Q: The target is ketohydroxyglutarate aldolase from Methylobacterium, possibly a single domain of it.

Target sequence: MSEVQVSVSIPDSDRFESTVQAASAIGLKVQDKLDILGVATGSISRSALGKLRDVPGVDSVEVQREVGIPARVR

Starting antibody Fv, with heavy (HC) and light (LC) chains each numbered sequentially: VH: QVQLVQSGAEVKKPGSSVKVSCKASGGSSSIRDISWVRQAPGQGLEWMGGIDLDDGTTNYAQKFQGRVTITADESTSTAYMELSSLRSEDTAVYYCARGIGYLNIAFGIWGQGTMVTVSS VL: DIQMTQSPSTLSASVGDRVTITCRASRDINLLLAWYQQKPGKAPKLLIYLAFFLGSGVPSRFSGSGSGTEFTLTISSLQPDDFATYYCQQADDDDPWTFGGGTKVEIK

Structure prediction before any mutation:
């Protein structure tokens, strides 16, 4: 399994769209943009999780599971 | 506070080889990804190749394929670049550089450069 | 290989001027573009990465913009410390990384 579902926390609303664009450039396939919540969801290669966490504006990256409630670690 | 410290200047004859070292010191002592970039006098920057420590692969610019070998020794936090069959046009400053944390898309930290002069 | 075309190759400017340098990629590189400043005898210094994020300690008068194939570095009000040569660099995953030819910013 090489791809995982993630929730990406981006708390600064002024930087939300630019941070999502940067995350997409490093490999995040964006599914939902929940700008009011400061969260973007999508899928990414498991090997790129470290890169995604280092994108400026990203506070945290939580791996979601197909079944059950996504883990929230903030 | 992380620094990349390179070996000293070298004068070489055509046909010989040079091996430049790059040691990481300060904050994080481990080498993540290292690229080598050279700059001939009065010229621009030229990427030669790099090593990806996640899977150990090397990637070389086509111009240098067959002449350059990039290696790393994680136990000493040192990377090496060896360039063989030297010619006068290989006279340049050779830099090592690494990314920003795990972001290996830009060179956040650079060594001081190593001047290599190739002359007969 | 992705070719990076940088313009102008040289520009003359005065302190306080707004300076704009452009970089064009031969194909779409998304936001995978960095800018560097280099002074004589020194290693390059990272200014901008991912097209518009400032590197550590970089003054806010520097900004980057663009995506895809066209990118711009702007210095909003040129300072004496900014006379240097500037390089762009692409970091596409599938290709060897390449630099633009450089733009030398000289005092007018």
């Amino acid at each position: 399994m090489s791809e995982v579902q993630v929730s990406v926390s981006i708390p600064d609303s002024d930087r939300f769209e630019s941070t999502v664009q940067a995350a997409s450039a490093i490999g995040l396939k964006v599914q939902d943009k929940l700008d009011i919540l400061g969260v973007a969801t999508g899928s990414i290669s498991r090997s790129a999780l470290g890169k995604l966490r280092d994108v400026p504006g990203v506070d945290s990256v939580e791996v979601q599971r197909e079944v059950g409630i996504p883990a929230r670690v903030r | 506070q992380v620094q990349l410290v390179q070996s000293g200047a070298e004068v070489k004859k055509p046909g010989s080889s040079v091996k430049v070292s790059c040691k990481a010191s300060g904050g994080s002592s481990s080498i993540r990804d290292i690229s080598w970039v050279r700059q001939a006098p009065g010229q621009g920057l030229e990427w030669m190749g790099g090593i990806d420590l996640d899977d150990g692969t090397t990637n070389y610019a086509q111009k240098f394929q067959g002449r350059v070998t990039i290696t790393a020794d994680e136990s000493t936090s040192t990377a090496y670049m060896e360039l063989s069959s030297l010619r006068s046009e290989d006279t340049a400053v050779y830099y090592c550089a690494r990314g920003i944390g795990y972001l290996n898309i830009a060179f956040g930290i650079w060594g001081q450069g190593t001047m290599v002069t190739v002359s007969s | 290989d992705i070719q990076m075309t940088q313009s102008p190759s040289t520009l003359s400017a005065s302190v306080g001027d707004r300076v704009t340098i452009t970089c064009r990629a031969s194909r779409d590189i998304n936001l995978l573009l960095a800018w560097y400043q280099q002074k004589p005898g020194k290693a390059p210094k990272l200014l901008i990465y991912l097209a518009f994020f400032l590197g550590s300690g970089v003054p806010s008068r520097f900004s980057g913009s663009g995506s895809g194939t066209e990118f711009t570095l702007t210095i909003s009000s040129l300072q004496p410390d900014d006379f240097a040569t500037y390089y762009c660099q692409q970091a596409d995953d599938d290709d060897p990384w390449t630099f633009g030819g450089g733009t030398k910013v000289e005092i007018k």

A: Every structure and change in binding discussed here is computed, not measured.

Q: Is the variant with HC Y102H, LC N30E and LC Y49L predicted to be worse at binding than the starting design?

A: Yes, it is predicted to be worse. Originally, HC Tyr102 rests on the target's Gly50, Lys51 and Asp54, LC Asn30 on its Ala25, and LC Tyr49 on its Pro56. The variant cannot be placed reliably, so no single mutation can be blamed.

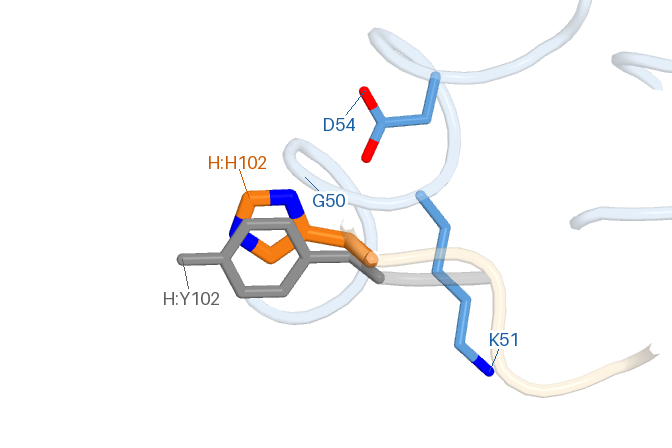
HC Y102H by target Gly50, Lys51 and Asp54, with the old side chain gray, the new one orange and target residues blue. These views use one predicted model apiece and draw its polar contacts as dashes; only those that persist from model to model count as bonds in the text.

Q: How would HC Y102H with LC F52L change the interaction?

A: It is expected to strengthen it, making this the best design so far. In CDR-H3, His102 packs less widely than tyrosine but keeps the backbone hydrogen bond to target Asp54 and adds a side-chain one, which may suit that carboxylate. In CDR-L2, Phe52 lay against target Ser18, whereas Leu52 only grazes Ser18 and Gln21. Either mutation could contribute.

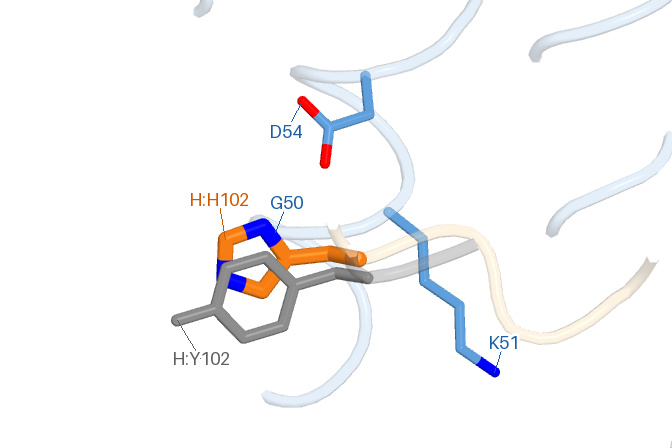
HC Y102H beside target Gly50, Lys51 and Asp54.

Q: Rate HC G56D, HC I105V and LC A91S together as positive, negative or null for predicted affinity.

A: Positive, most likely, and all three are carried forward. HC Val105 now brushes target Ile26, while the other two positions make no lasting contact before or after. So small a difference does not explain the gain.

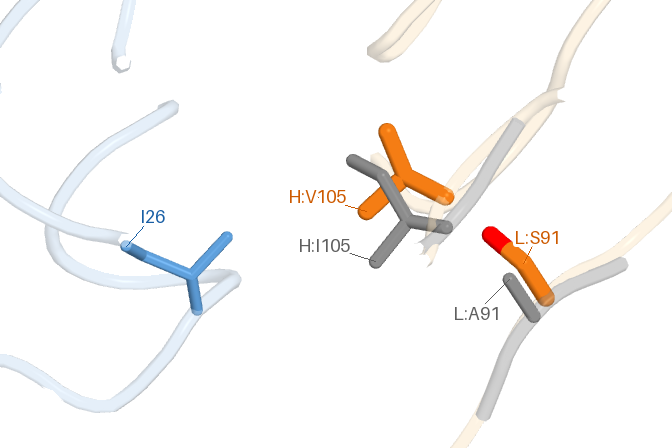
HC I105V and LC A91S, with target Ile26.

Q: Rank LC N30V, L31V and L50I against the best design so far: which is predicted to bind more strongly?

A: The best design so far, by a wide predicted margin. Its LC Asn30 meets target Ala25, LC Leu31 covers Gln21 and Ala22, and LC Leu50 skims Ala22, Ile26 and Pro56. The variant has no dependable pose. Its new side chains all branch near the backbone, which may fit this helical surface poorly.

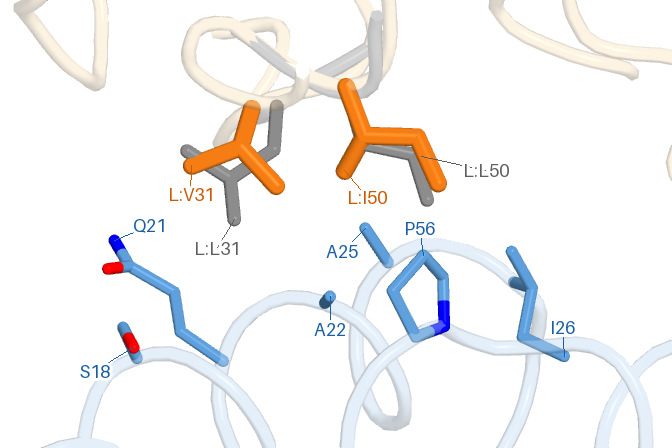
LC L31V and L50I facing target Gln21, Ala22, Ala25, Ile26 and Pro56.

Q: Would HC L103P with LC L52S hurt how this binder sticks to the target?

A: Yes, it is predicted to hurt badly, leaving the binding position uncertain. HC Leu103 sits against target Lys51, Asp54 and Val55, while LC Leu52 is marginal. Proline could remove that packing and distort CDR-H3, though its effect is not isolated.

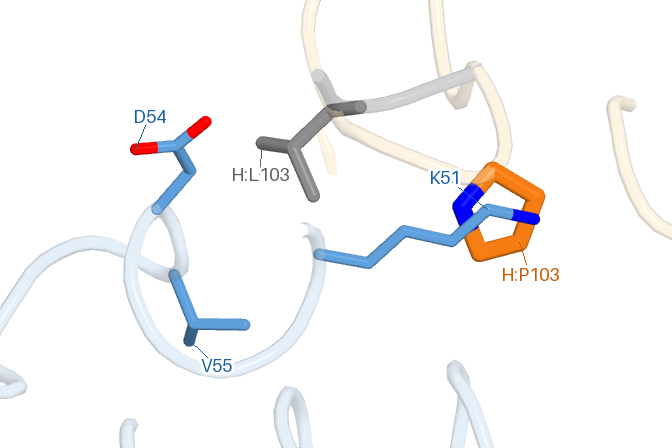
HC L103P, laid onto the earlier design's pose, with target Lys51, Asp54 and Val55.

Q: Is the variant with HC D33N and LC D93K expected to be a worse binder?

A: No, it is predicted to be better, and becomes the best design so far. Neither position holds a steady contact before or after. However, HC Asp52 and HC Asp54 in CDR-H2 gain salt bridges to target Lys51, and HC His102 now packs against that lysine. Removing two negative charges may indirectly favor this arrangement.

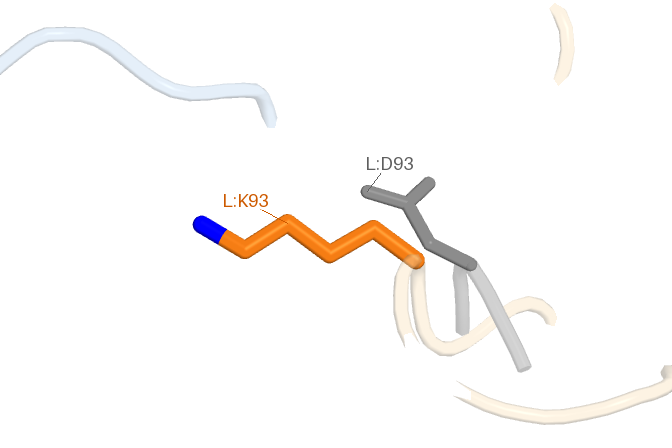
LC D93K, with no target residue near enough to draw.

Q: How would HC D52W, HC I100N and LC L31Y change the interaction?

A: They are predicted to weaken it greatly, and no reliable pose emerges. Tryptophan cannot replace HC Asp52's salt bridge to target Lys51, and tyrosine may be too bulky where LC Leu31 meets target Gln21 and Ala22. HC Ile100 only grazed target Asp54.

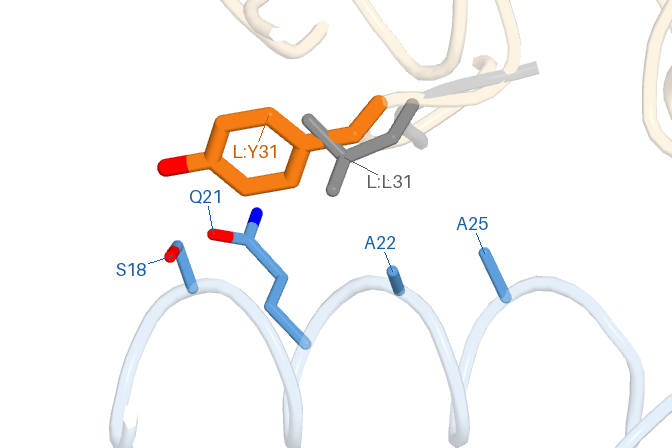
LC L31Y, laid onto the earlier design's pose, with target Ser18, Gln21, Ala22 and Ala25.

Q: How do you rate HC D52E with HC D54R for predicted affinity?

A: Strongly negative, most likely. Both salt bridges to target Lys51 disappear: Glu52 keeps the charge but makes no steady contact, and Arg54 merely brushes target Ser47 and Gly50. HC His102 gains a hydrogen bond to target Asp54 but stops packing on Lys51. The lysine seems to need negative charge in the right place.

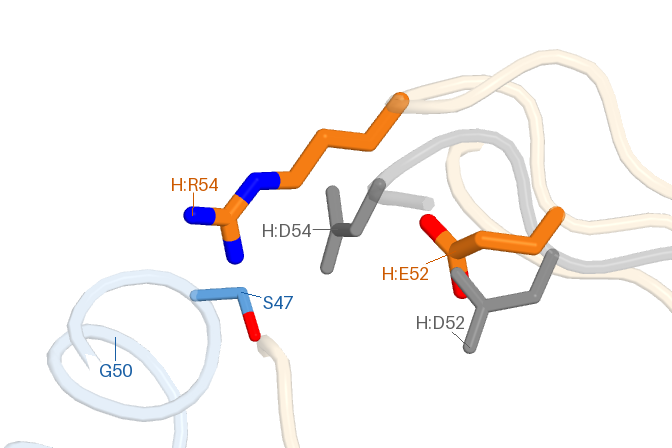
HC D54R and D52E near target Ser47 and Gly50, with the old binder laid onto the new pose.

Q: Which is expected to bind more strongly, the HC S28D and R32Y variant or the best design so far?

A: The variant appears stronger in the prediction, so both mutations stay. These CDR-H1 positions have no steady hold on the target in either design, leaving the improvement unexplained by contacts.

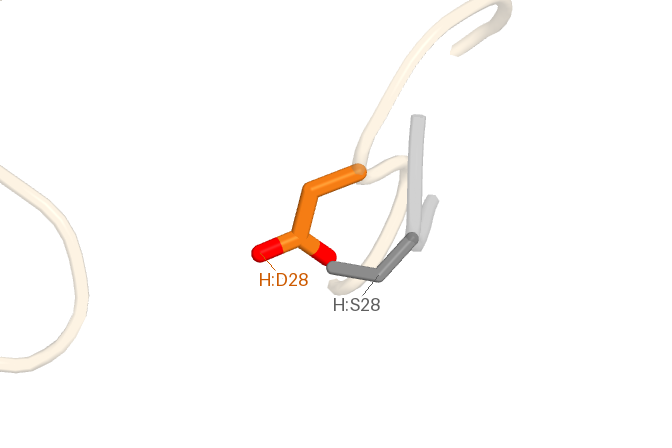
HC S28D, with no target residue within drawing range.

Q: Would HC L103H with LC F53Y hurt binding?

A: Yes, severely, according to the prediction, which finds no trustworthy pose. HC Leu103 lies on target Lys51, Asp54 and Val55, and LC Phe53 on target Ser18, Ala22 and Pro56. Both mutations add polar groups where nonpolar side chains pack, a plausible cost.

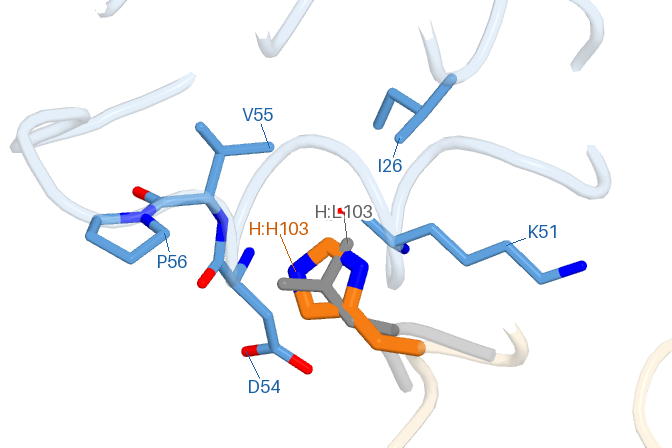
HC L103H among target Ile26, Lys51, Asp54, Val55 and Pro56.

Q: Is the variant with HC D54L, LC L32F and LC F53M expected to be worse at binding?

A: Yes, it is predicted to be far worse, with its placement unresolved. It gives up an acid paired with target Lys51, enlarges the leucine on target Ala25, and removes the ring on Ser18, Ala22 and Pro56. Any of these could matter.

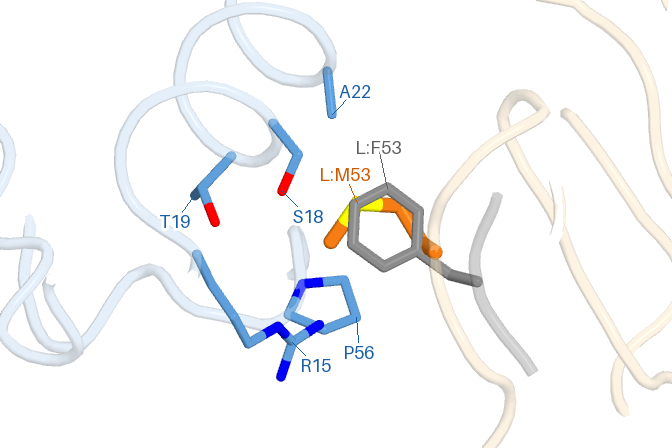
LC F53M near target Ser18, Ala22 and Pro56.

Q: How would HC I100P with LC D94G change the interaction?

A: It likely wouldn't change it, and neither is kept. HC Pro100 skims target Asp54 just as isoleucine did, and LC position 94 stays out of steady contact.

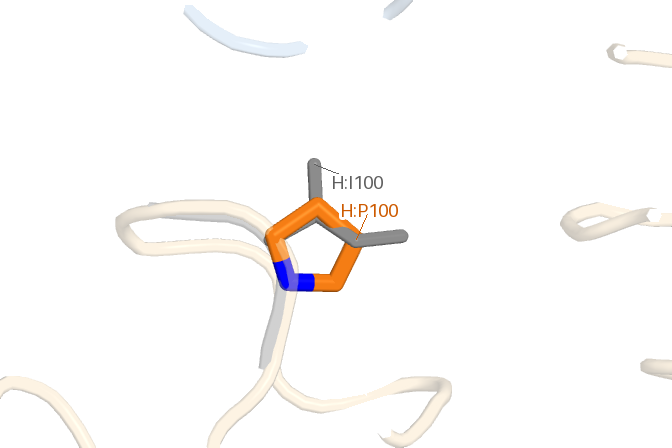
HC I100P, with no target residue close enough to show.

Q: Are HC H102E and LC L52T positive, negative or null for computed affinity?

A: Negative, most likely. HC Glu102 retains the backbone hydrogen bond but brings a negative charge close to target Asp54, suggesting repulsion. LC Thr52 loses leucine's faint touch on target Ser18. Elsewhere, HC Asp55 replaces HC Asp54 in bridging to target Lys51, and LC Leu50 settles on Pro56, but HC Leu103 loses Lys51 and LC Leu31 loses Ala22.

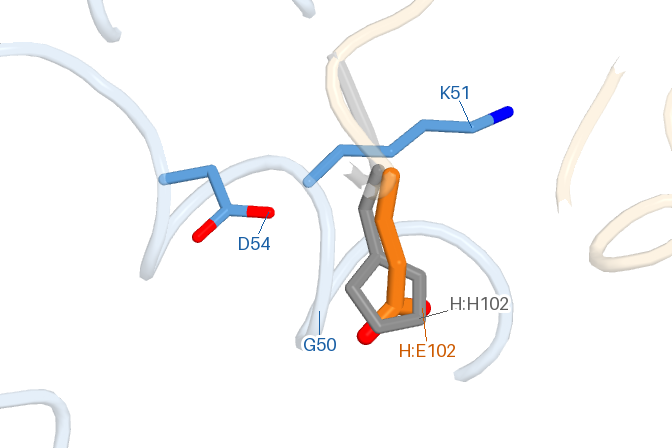
HC H102E beside target Gly50, Lys51 and Asp54.

Q: Rank HC T58I with LC I29V against the best design so far: which is predicted to bind more strongly?

A: Neither; they look equivalent in the prediction, so nothing is carried forward. Neither position steadily engages the target, before or after.

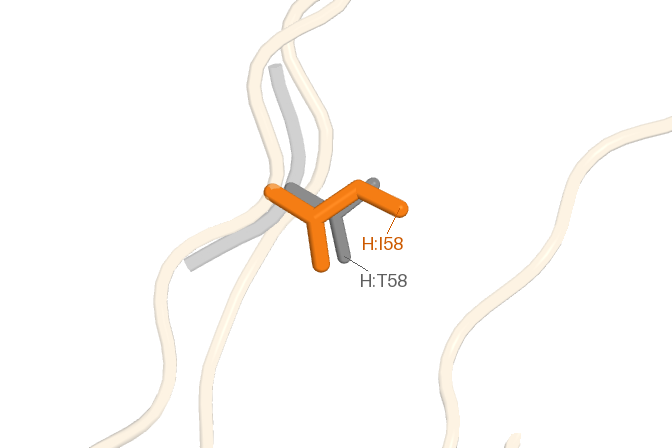
HC T58I, with no target residue nearby to draw.

Q: Would HC D54A, HC H102Y and LC F53Y hurt binding?

A: Yes, they are predicted to hurt. HC Ala54 cannot form a salt bridge and only brushes target Ser47 and Lys51, though HC Asp55 picks one up. LC Tyr53 holds target Ala22 and Pro56 but loses Ser18. HC Tyr102 matches histidine's contacts, making the other two mutations likelier causes.

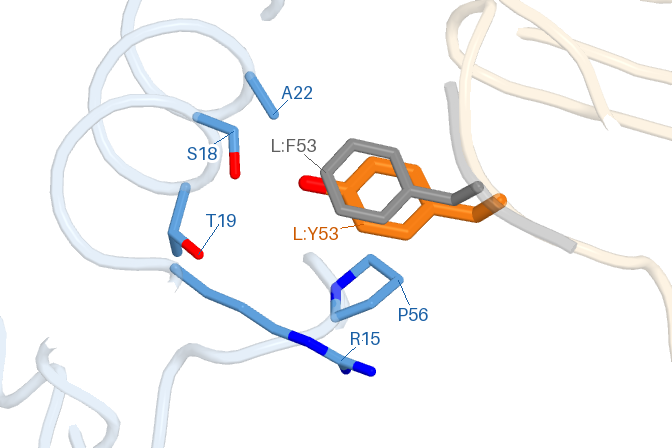
LC F53Y near target Ser18, Ala22 and Pro56.

Q: Is the LC L50W and K93Q variant predicted to be a worse binder?

A: Yes, it is expected to be much worse. Where leucine made light contact, Trp50 presses on target Ala22, Ile26, Val55 and Pro56, while Gln93 trades lysine's slight touch on Ile26 for one on Ala25. Meanwhile, LC Asn30 and Leu32 lose target Ala25, and LC Leu31 loses Ala22. The large ring may wedge CDR-L1 away from the helix.

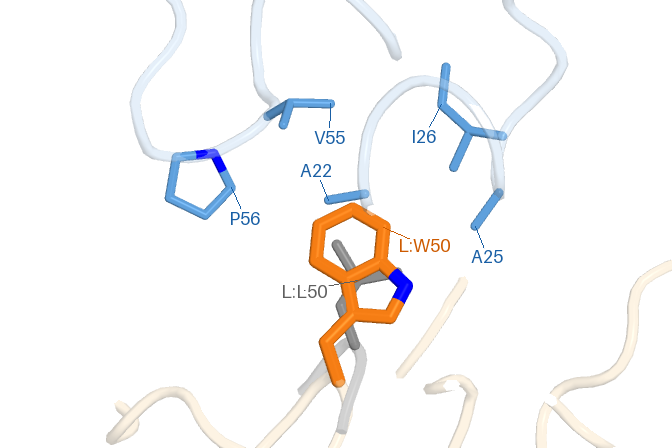
LC L50W against target Ala22, Ile26, Val55 and Pro56.

Q: How would HC L103I, HC N104H and LC Y49L change the interaction?

A: They are predicted to weaken it. HC Ile103 keeps leucine's contacts and adds target Ile26, HC His104 packs on target Lys51, which asparagine only grazed, and the framework's LC Leu49 still meets target Pro56. These contacts do not account for the decline.

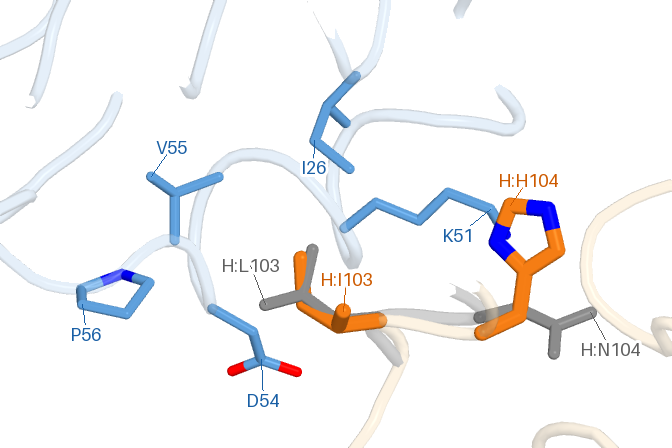
HC L103I and N104H with target Ile26, Lys51, Asp54, Val55 and Pro56.

Q: Which design is best overall?

A: The one carrying HC S28D, R32Y, D33N, G56D, Y102H and I105V, plus LC F52L, A91S and D93K. It has a confidently modelled interface and is predicted to bind far better than the start.

Its sequence: VH: QVQLVQSGAEVKKPGSSVKVSCKASGGDSSIYNISWVRQAPGQGLEWMGGIDLDDDTTNYAQKFQGRVTITADESTSTAYMELSSLRSEDTAVYYCARGIGHLNVAFGIWGQGTMVTVSS VL: DIQMTQSPSTLSASVGDRVTITCRASRDINLLLAWYQQKPGKAPKLLIYLALFLGSGVPSRFSGSGSGTEFTLTISSLQPDDFATYYCQQSDKDDPWTFGGGTKVEIK

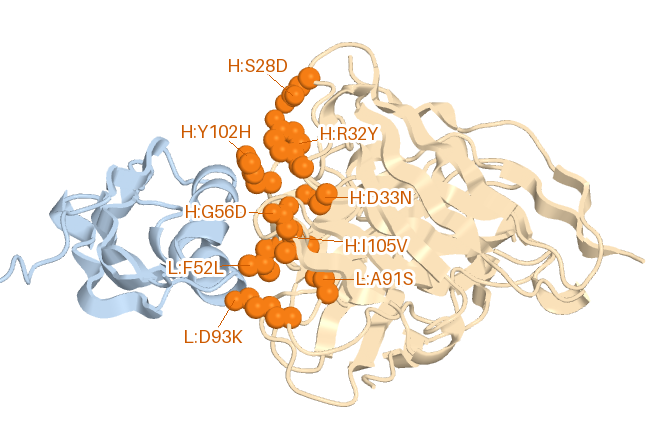
The final complex, with the target pale blue, the binder pale orange and side chains that differ from the start as orange spheres.

Q: What does this target want from a binder?

A: The predictions favor aspartates at HC 52 and 54 to pair with target Lys51. They favor histidine at HC 102, packing on target Gly50, Lys51 and Asp54 with a backbone hydrogen bond to Asp54, and leucine at HC 103 reaching target Val55. On the LC, they favor Asn30, Leu31 and Leu32 along the target's Gln21, Ala22 and Ala25, with the rings of Tyr49 and Phe53 on its Pro56.

They disfavor stripping the acids around target Lys51, placing an acid beside target Asp54, putting proline or histidine at HC 103, and adding bulk at LC 31, 32 or 50. Extra contacts alone do not ensure better predicted binding, and since mutations come in groups, each preference remains an inference.